# Swap by swap: a minibinder against plasmid maintenance system killer protein

The target was the bacterial plasmid maintenance system killer protein.

Target sequence: MIRSFEDDDTEKVWDRKFVKGIGPELSKSAYKKLLLIDAATDINDLRIPPGNRLEKLVGDREGQHSIRINDQYRVCFIWKDGGADDVEICDYH

Starting binder sequence: MEVTVEMLENLIEEMENAIKTLKEKAKTGEEEDFKKMAKKYLDIVVDKIYLIKKKGVKLTEEQRRMLLLYYAILVGMEEEVEEKEEKERQ

Here is the predicted structure of the unmutated complex.
Amino acid sequence: MIRSFEDDDTEKVWDRKFVKGIGPELSKSAYKKLLLIDAATDINDLRIPPGNRLEKLVGDREGQHSIRINDQYRVCFIWKDGGADDVEICDYH
Amino acid sequence: MEVTVEMLENLIEEMENAIKTLKEKAKTGEEEDFKKMAKKYLDIVVDKIYLIKKKGVKLTEEQRRMLLLYYAILVGMEEEVEEKEEKERQ
């Protein structure tokens, strides 16, 4: 379950609202992945489908996980207590 | 609330039928038709999940697990086409 967002833009995408700077294709693709995160009850649920490329992040984002939206973007989040905090659409190119 | 529960049960059945149809379509080898159909089904399912959540429908643990399972399968089917196209460009 998604509990919080890192920024307003990601929260607006979750609300299916227009975001300046996020095109409709990215917004749709991101929302599809947010639904997976919201439905998950265990981090390992997000290994399916394998195209998610579930990753535990390192360096500046240590303590976070991510799943893939496309070649340029991922959803980054903190997984804790069966839910996701600080959910953010990230440029990972 | 009976109607909203029926919406969820119908959605789960719709996803199951979509997966079955897409598996059969994959066997025929018409890749462009498969891609269009997978995208269309996923878009419809996404809109219906949004509506169910907006109406505040409460899911049992079993219903939540089935929804997640079928949805993840549909997402994966749509992504498989994208991965094939990416490899073919090389």

All structures and outcomes here were computed rather than measured, with each effect judged by comparing how the predicted interfaces scored.

## D47L

D47L, in binder helix 2, gave a large predicted loss against the starting design, which served as the baseline. Asp47 had formed a salt bridge with target Arg16, and with leucine there the binder could not be placed reliably. Leucine cannot pair with a positive charge, so the missing bridge was a plausible cause.

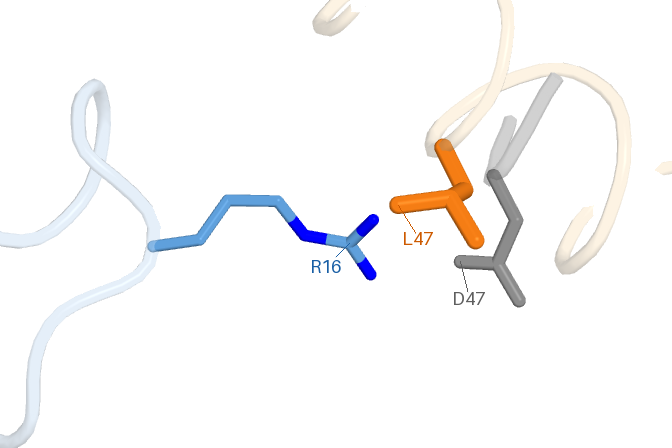
D47L laid onto the baseline pose near target Arg16, with the old side chain gray, the new one orange and target residues blue. The close-ups each come from a single predicted structure, whose polar contacts are dashed; the discussion ignores those that don't recur across predictions.

## L42E + E83S

This candidate ranked far worse. In helix 2, Leu42 had rested against target Lys32, and Glu42 kept that contact while adding a salt bridge. In helix 3, Glu83 had only grazed target Gly51 and Arg53, and Ser83 made no consistent contact. Binder Leu68 also lost its packing on target Asp45. The new bridge may not have repaid the cost of taking a carboxylate out of water, but neither swap was tested alone.

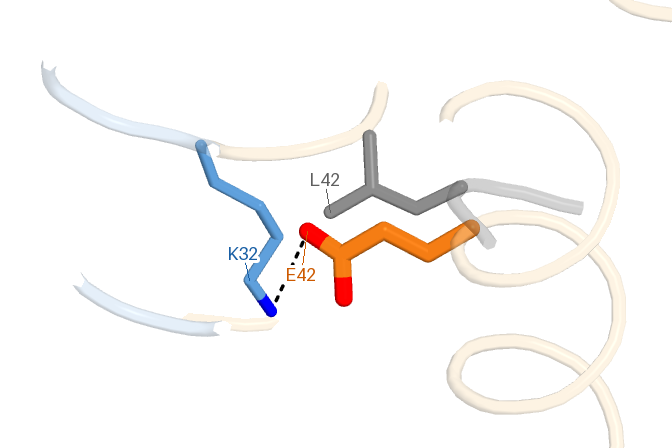
L42E beside target Lys32.

## R65A + E79Y

The predicted effect of these two helix 3 swaps was negative. Arg65 had formed a salt bridge with target Asp45, which alanine could not replace. Tyr79 traded the salt bridge between Glu79 and target Lys33 for hydrogen bonds to target Lys33, Asn52 and the Arg68 backbone, plus packing that extended over Pro49 and Gly51. The wider footprint apparently did not make up for the lost charge pairs.

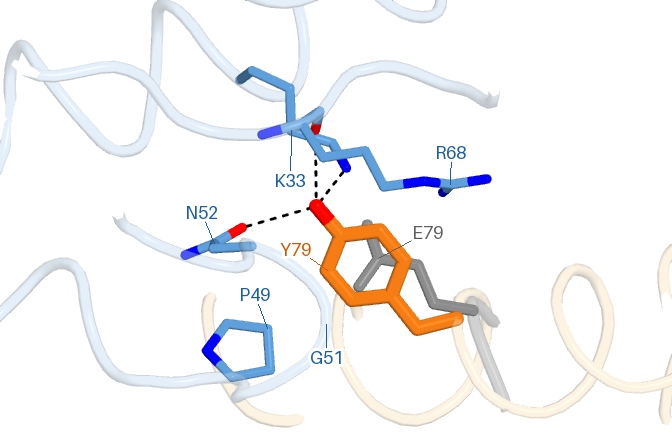
E79Y among target Lys33, Pro49, Gly51, Asn52 and Arg68.

## D43E

D43E ranked about level with the baseline and was not kept. Asp43, in helix 2, had bridged to both Lys28 and Lys32 of the target. The longer glutamate paired only with Lys28, while binder Val75 picked up packing on Lys32. Either acid seemed adequate beside these lysines.

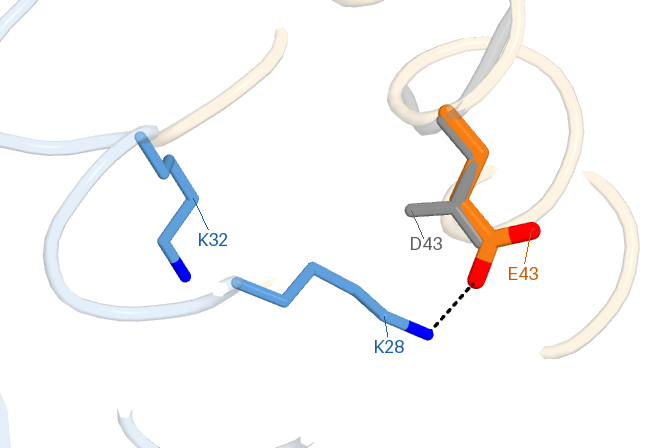
D43E with target Lys28 and Lys32.

## I49L

With I49L in helix 2, the score was essentially unchanged and the baseline stayed. Both side chains lay against target Leu35, as might be expected of hydrophobic residues of equal size. Binder Arg64 gained a hydrogen bond to the backbone of target Asp38, without evident benefit.

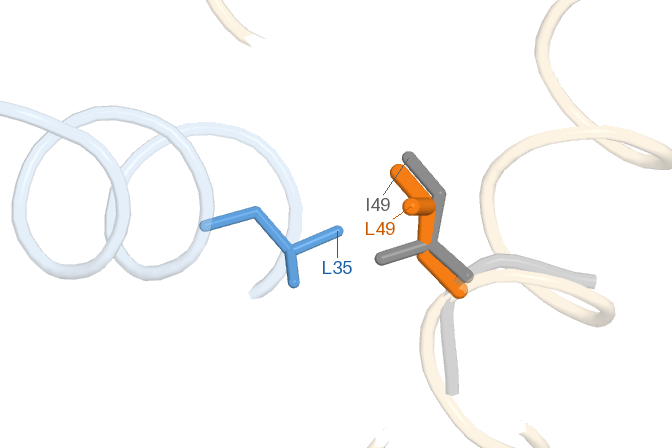
I49L next to target Leu35.

## L68F + E82K

These helix 3 swaps gave a predicted gain, and both entered the new baseline. Leu68 had touched target Ala39 and Asp45, while the larger Phe68 also reached Leu36, Ala40 and Leu46. Glu82 had made no lasting contact, whereas Lys82 hydrogen-bonded to target Ser29, though near the like charge of target Lys32. Binder Arg64 also gained a hydrogen bond to the target's Ala40 backbone and packing on Thr41.

An aromatic ring covering more of a largely nonpolar patch was an appealing explanation, but the credit could not be divided between the swaps.

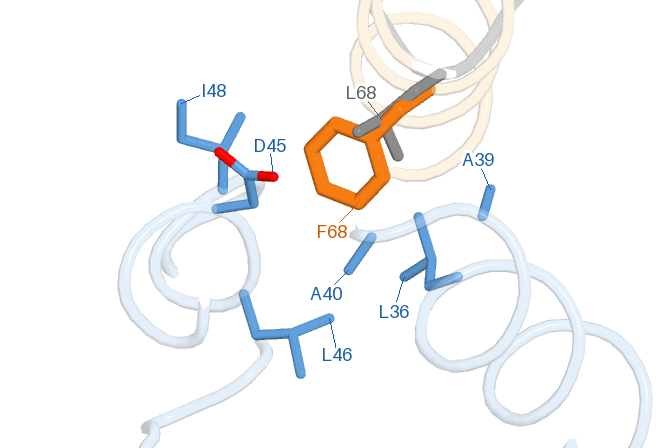
L68F among target Leu36, Ala39, Ala40, Asp45, Leu46 and Ile48.

## G76S + E79D

The predicted effect of this helix 3 pair was neutral, so it was not carried forward. Ser76 packed against target Pro49, which glycine had only brushed, and the shorter Asp79 preserved the salt bridge to target Lys33. Binder Glu83 gained bridges to target Arg53 and Arg68, while binder Arg64 and Phe68 lost packing on target Thr41 and Leu46, respectively. These changes may have cancelled out.

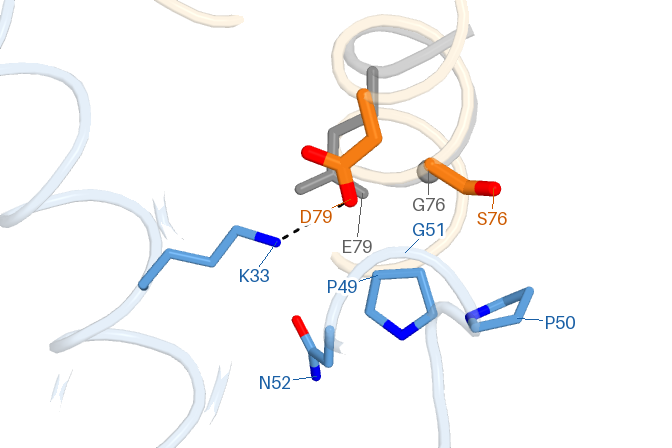
G76S + E79D with target Lys33, Pro49, Pro50, Gly51 and Asn52.

## R65M + Y71K

By the score, this candidate was far inferior. In the baseline's helix 3, Arg65 had hydrogen-bonded to target Thr41 and paired with Asp45. Tyr71 had lain across target Leu35 and Leu36 while hydrogen-bonding to the Lys32 backbone. No dependable pose emerged, so the new contacts were unknown. Removing a charge from beside an acid while putting one against leucines was probably a poor match at both sites.

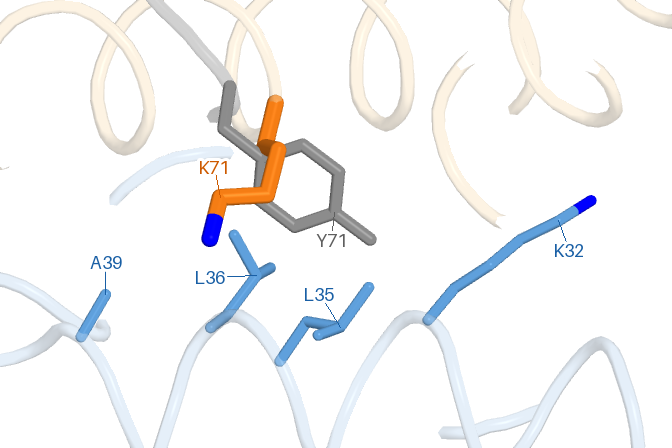
Y71K with target Lys32, Leu35, Leu36 and Ala39.

## R65L

On its own, R65L was predicted to impair binding. Leucine gave up the arginine's hydrogen bond to target Thr41 and salt bridge to Asp45, and found no stable partner. Other contacts shifted too: binder Phe68 let go of target Leu46, and binder Glu78 lost a bridge to target Lys32. This single swap suggested that a long, positive side chain suited position 65.

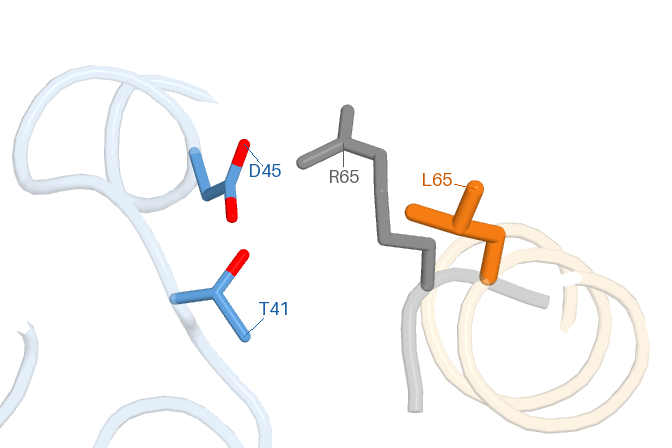
R65L near target Thr41 and Asp45.

## R64L

R64L, also in helix 3, ranked worse. Arg64 had donated hydrogen bonds to the target backbone at Asp38 and Ala40 and leaned on Thr41. Leucine packed against target Ala39 and Thr41, but its side chain had no donor to offer. Carbonyls at the end of a helix often lack partners, which may be why arginine fitted this spot better.

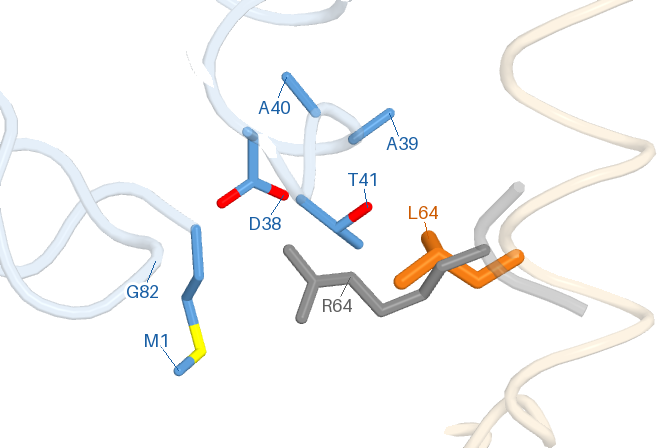
R64L with target residues including Asp38, Ala39, Ala40 and Thr41.

## Y71V

A predicted loss followed Y71V. Valine still touched target Leu36, but lost the tyrosine's packing on Leu35 and hydrogen bond to the Lys32 backbone. Binder Val46, Arg64 and Phe68 also shed packing contacts, although Tyr50 gained one with target Asp15. The small, branched side chain was probably too short to span this face of the target helix.

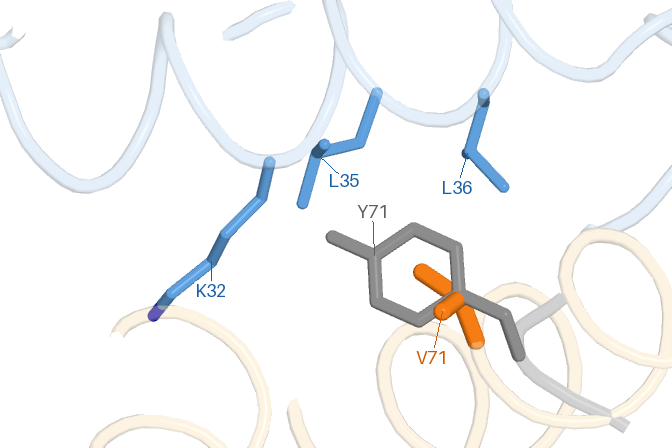
Y71V beside target Lys32, Leu35 and Leu36.

## A72L + E78R

This helix 3 pair had a strongly negative predicted effect. Leu72 contacted target Ile48, just as alanine had. Glu78 had formed a salt bridge with target Lys32, whereas Arg78 held no steady contact. Binder Arg64 lost its hold on target Ala40 and Thr41, and Phe68 left Ala40. Extra bulk at 72 may have nudged the helix, or the reversed charge at 78 may have been repelled by the lysine, and the pair could not separate these possibilities.

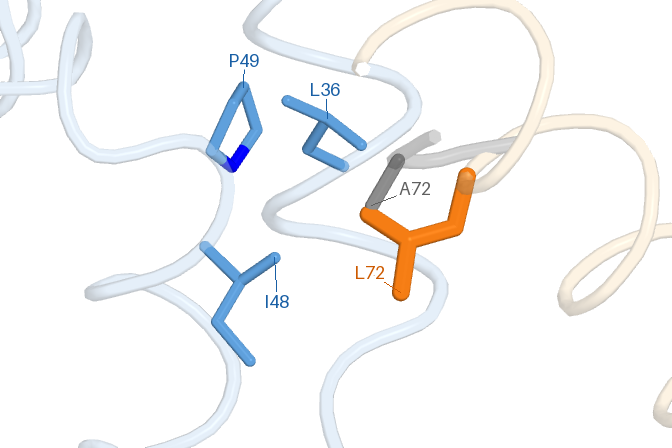
A72L with target Leu36, Ile48 and Pro49.

## R64Y

R64Y ranked far worse than the baseline. The arginine's hydrogen bonds to the target's Asp38 and Ala40 backbone disappeared, as did its packing on Thr41, and tyrosine merely skimmed Ala39. Binder Phe68 and Glu78 also lost contact with target Leu46 and Lys32, respectively. The rigid ring apparently could neither position its hydroxyl as a substitute donor nor pack as leucine had.

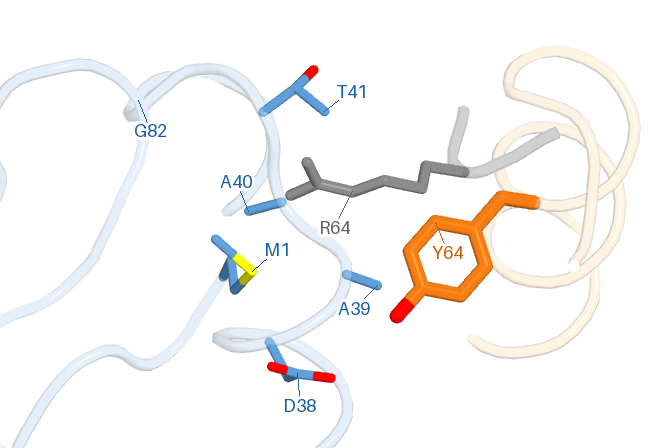
R64Y near target residues including Asp38, Ala39, Ala40 and Thr41.

## R64L + R65K

Together these swaps were inferior by the score. Leu64 kept the packing on target Thr41 but again lacked the backbone hydrogen bonds. Lys65 retained a positive charge, yet hardly reached Thr41 and made no bridge to target Asp45. Lysine thus failed to reproduce the arginine's contacts, though its own cost was unclear because R64L alone had already ranked worse.

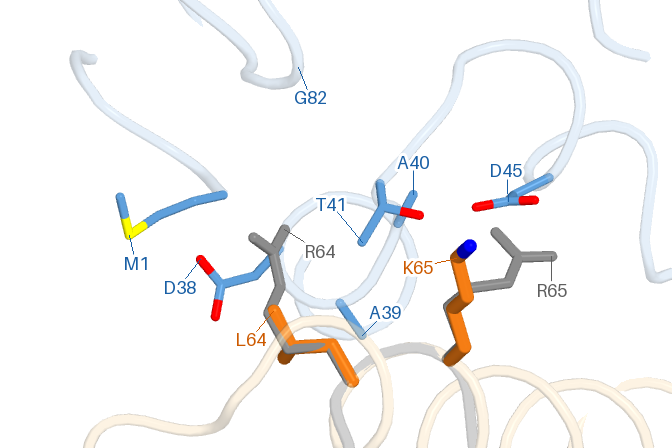
R64L + R65K with target residues including Asp38, Ala40, Thr41 and Asp45.

## M37L

M37L, in helix 2, was predicted to improve binding and joined the baseline. Neither methionine nor leucine made sustained contact with the target, and the only added contact was binder Tyr71 packing against target Lys32. The contacts did not really explain the gain, although a subtle change in the binder's own helix packing was possible.

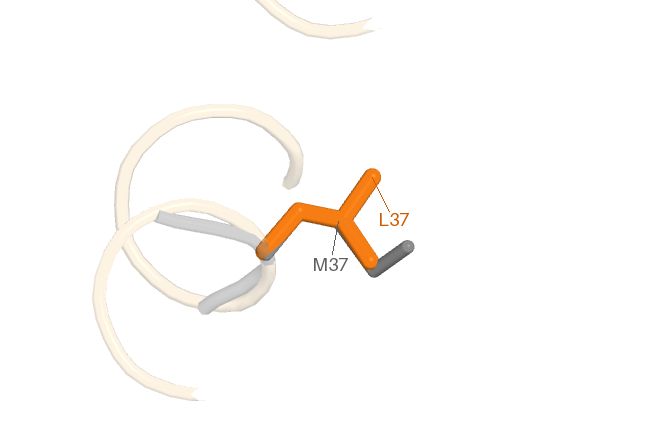
M37L, with no target residue near enough to draw.

## Y71F

Against the updated baseline, Y71F gave a predicted loss. Phenylalanine kept the packing on target Lys32, Leu35 and Leu36, but had no hydroxyl to bond with the Lys32 backbone. Binder Asp43 also lost its bridge to Lys32, and binder Lys39 came close to the like charge of target Lys28. Since the ring contacts survived, the hydroxyl appeared to matter in itself.

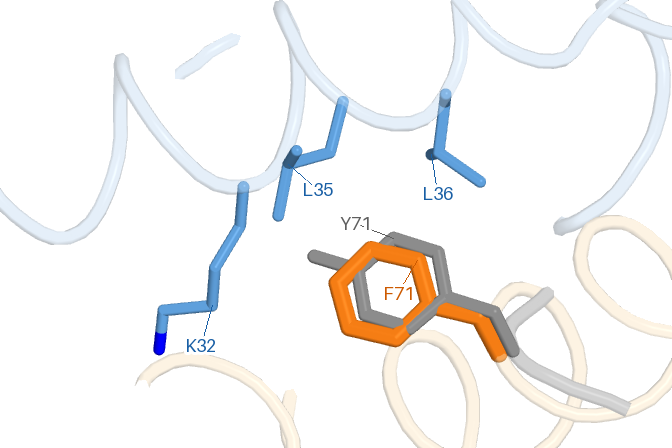
Y71F alongside target Lys32, Leu35 and Leu36.

## E14F

E14F made no appreciable difference to the ranking and was left out. Position 14 lay in helix 1, where neither glutamate nor phenylalanine engaged the target. That was probably why such a large chemical change counted for so little.

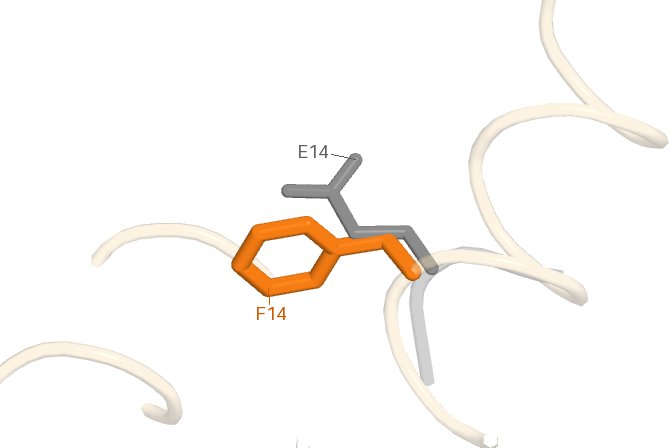
E14F, with no target residue within drawing range.

## K36F

The predicted effect of K36F was neutral, and the baseline stood. Although binder position 36 belonged to helix 2, which supplied many interface residues, neither lysine nor phenylalanine there made regular contact with the target. The added ring seemed to have no target surface to cover.

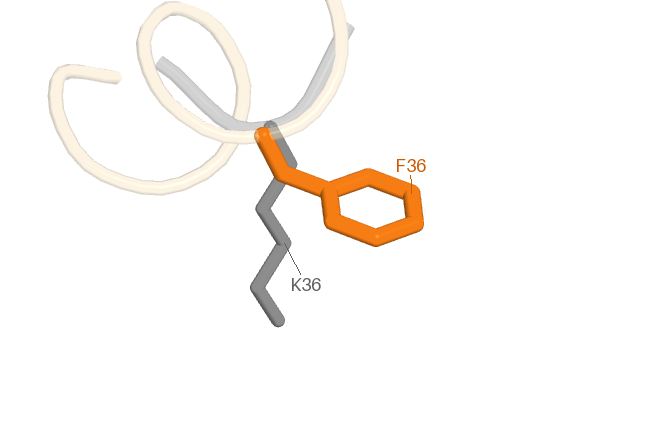
K36F, with no target residue close enough to show.

## The final design and what the predictions favored

The best design carried M37L + L68F + E82K. It ranked far better than the start, and its interface was predicted with confidence.

Final binder sequence: MEVTVEMLENLIEEMENAIKTLKEKAKTGEEEDFKKLAKKYLDIVVDKIYLIKKKGVKLTEEQRRMLFLYYAILVGMEEEVKEKEEKERQ

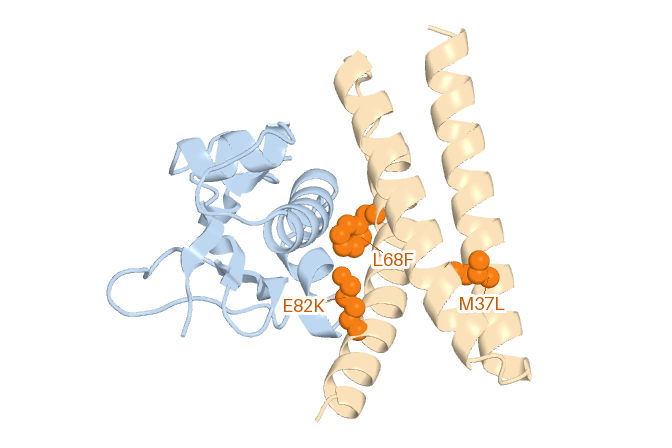
The whole final complex, with the target pale blue, the binder pale orange and the side chains changed by M37L + L68F + E82K as orange spheres.

The predictions favored a hydrophobic center built from binder helices 2 and 3. Val46 and Ile49 covered target Leu35, with leucine serving equally well at 49. Phe68 spread over target Leu36, Ala39, Ala40 and Leu46, though its gain was seen only together with Lys82. Position 71 did best with tyrosine, offering both a ring for the target leucines and a hydroxyl for the Lys32 backbone. Small Ala72 and Val75 met target Ile48 and Pro49, and leucine was preferred to methionine at binder position 37, outside the contact surface.

Around that center, the predictions favored complementary polar groups: acids at binder positions 43, 47, 78 and 79 facing target Lys28, Arg16, Lys32 and Lys33, respectively, and Lys53 facing target Asp38. Arginine was the best residue tried at 64, where it bonded to the target backbone, and at 65, although its Asp45 bridge was not among the final model's contacts.

The changes to avoid, by these predictions, were replacing Asp47 or either arginine with an uncharged side chain, trimming Tyr71, and the combinations L42E + E83S and A72L + E78R. Extra contacts alone did not ensure a better rank, and the favored designs added packing while keeping the key hydrogen bonds and charge pairs.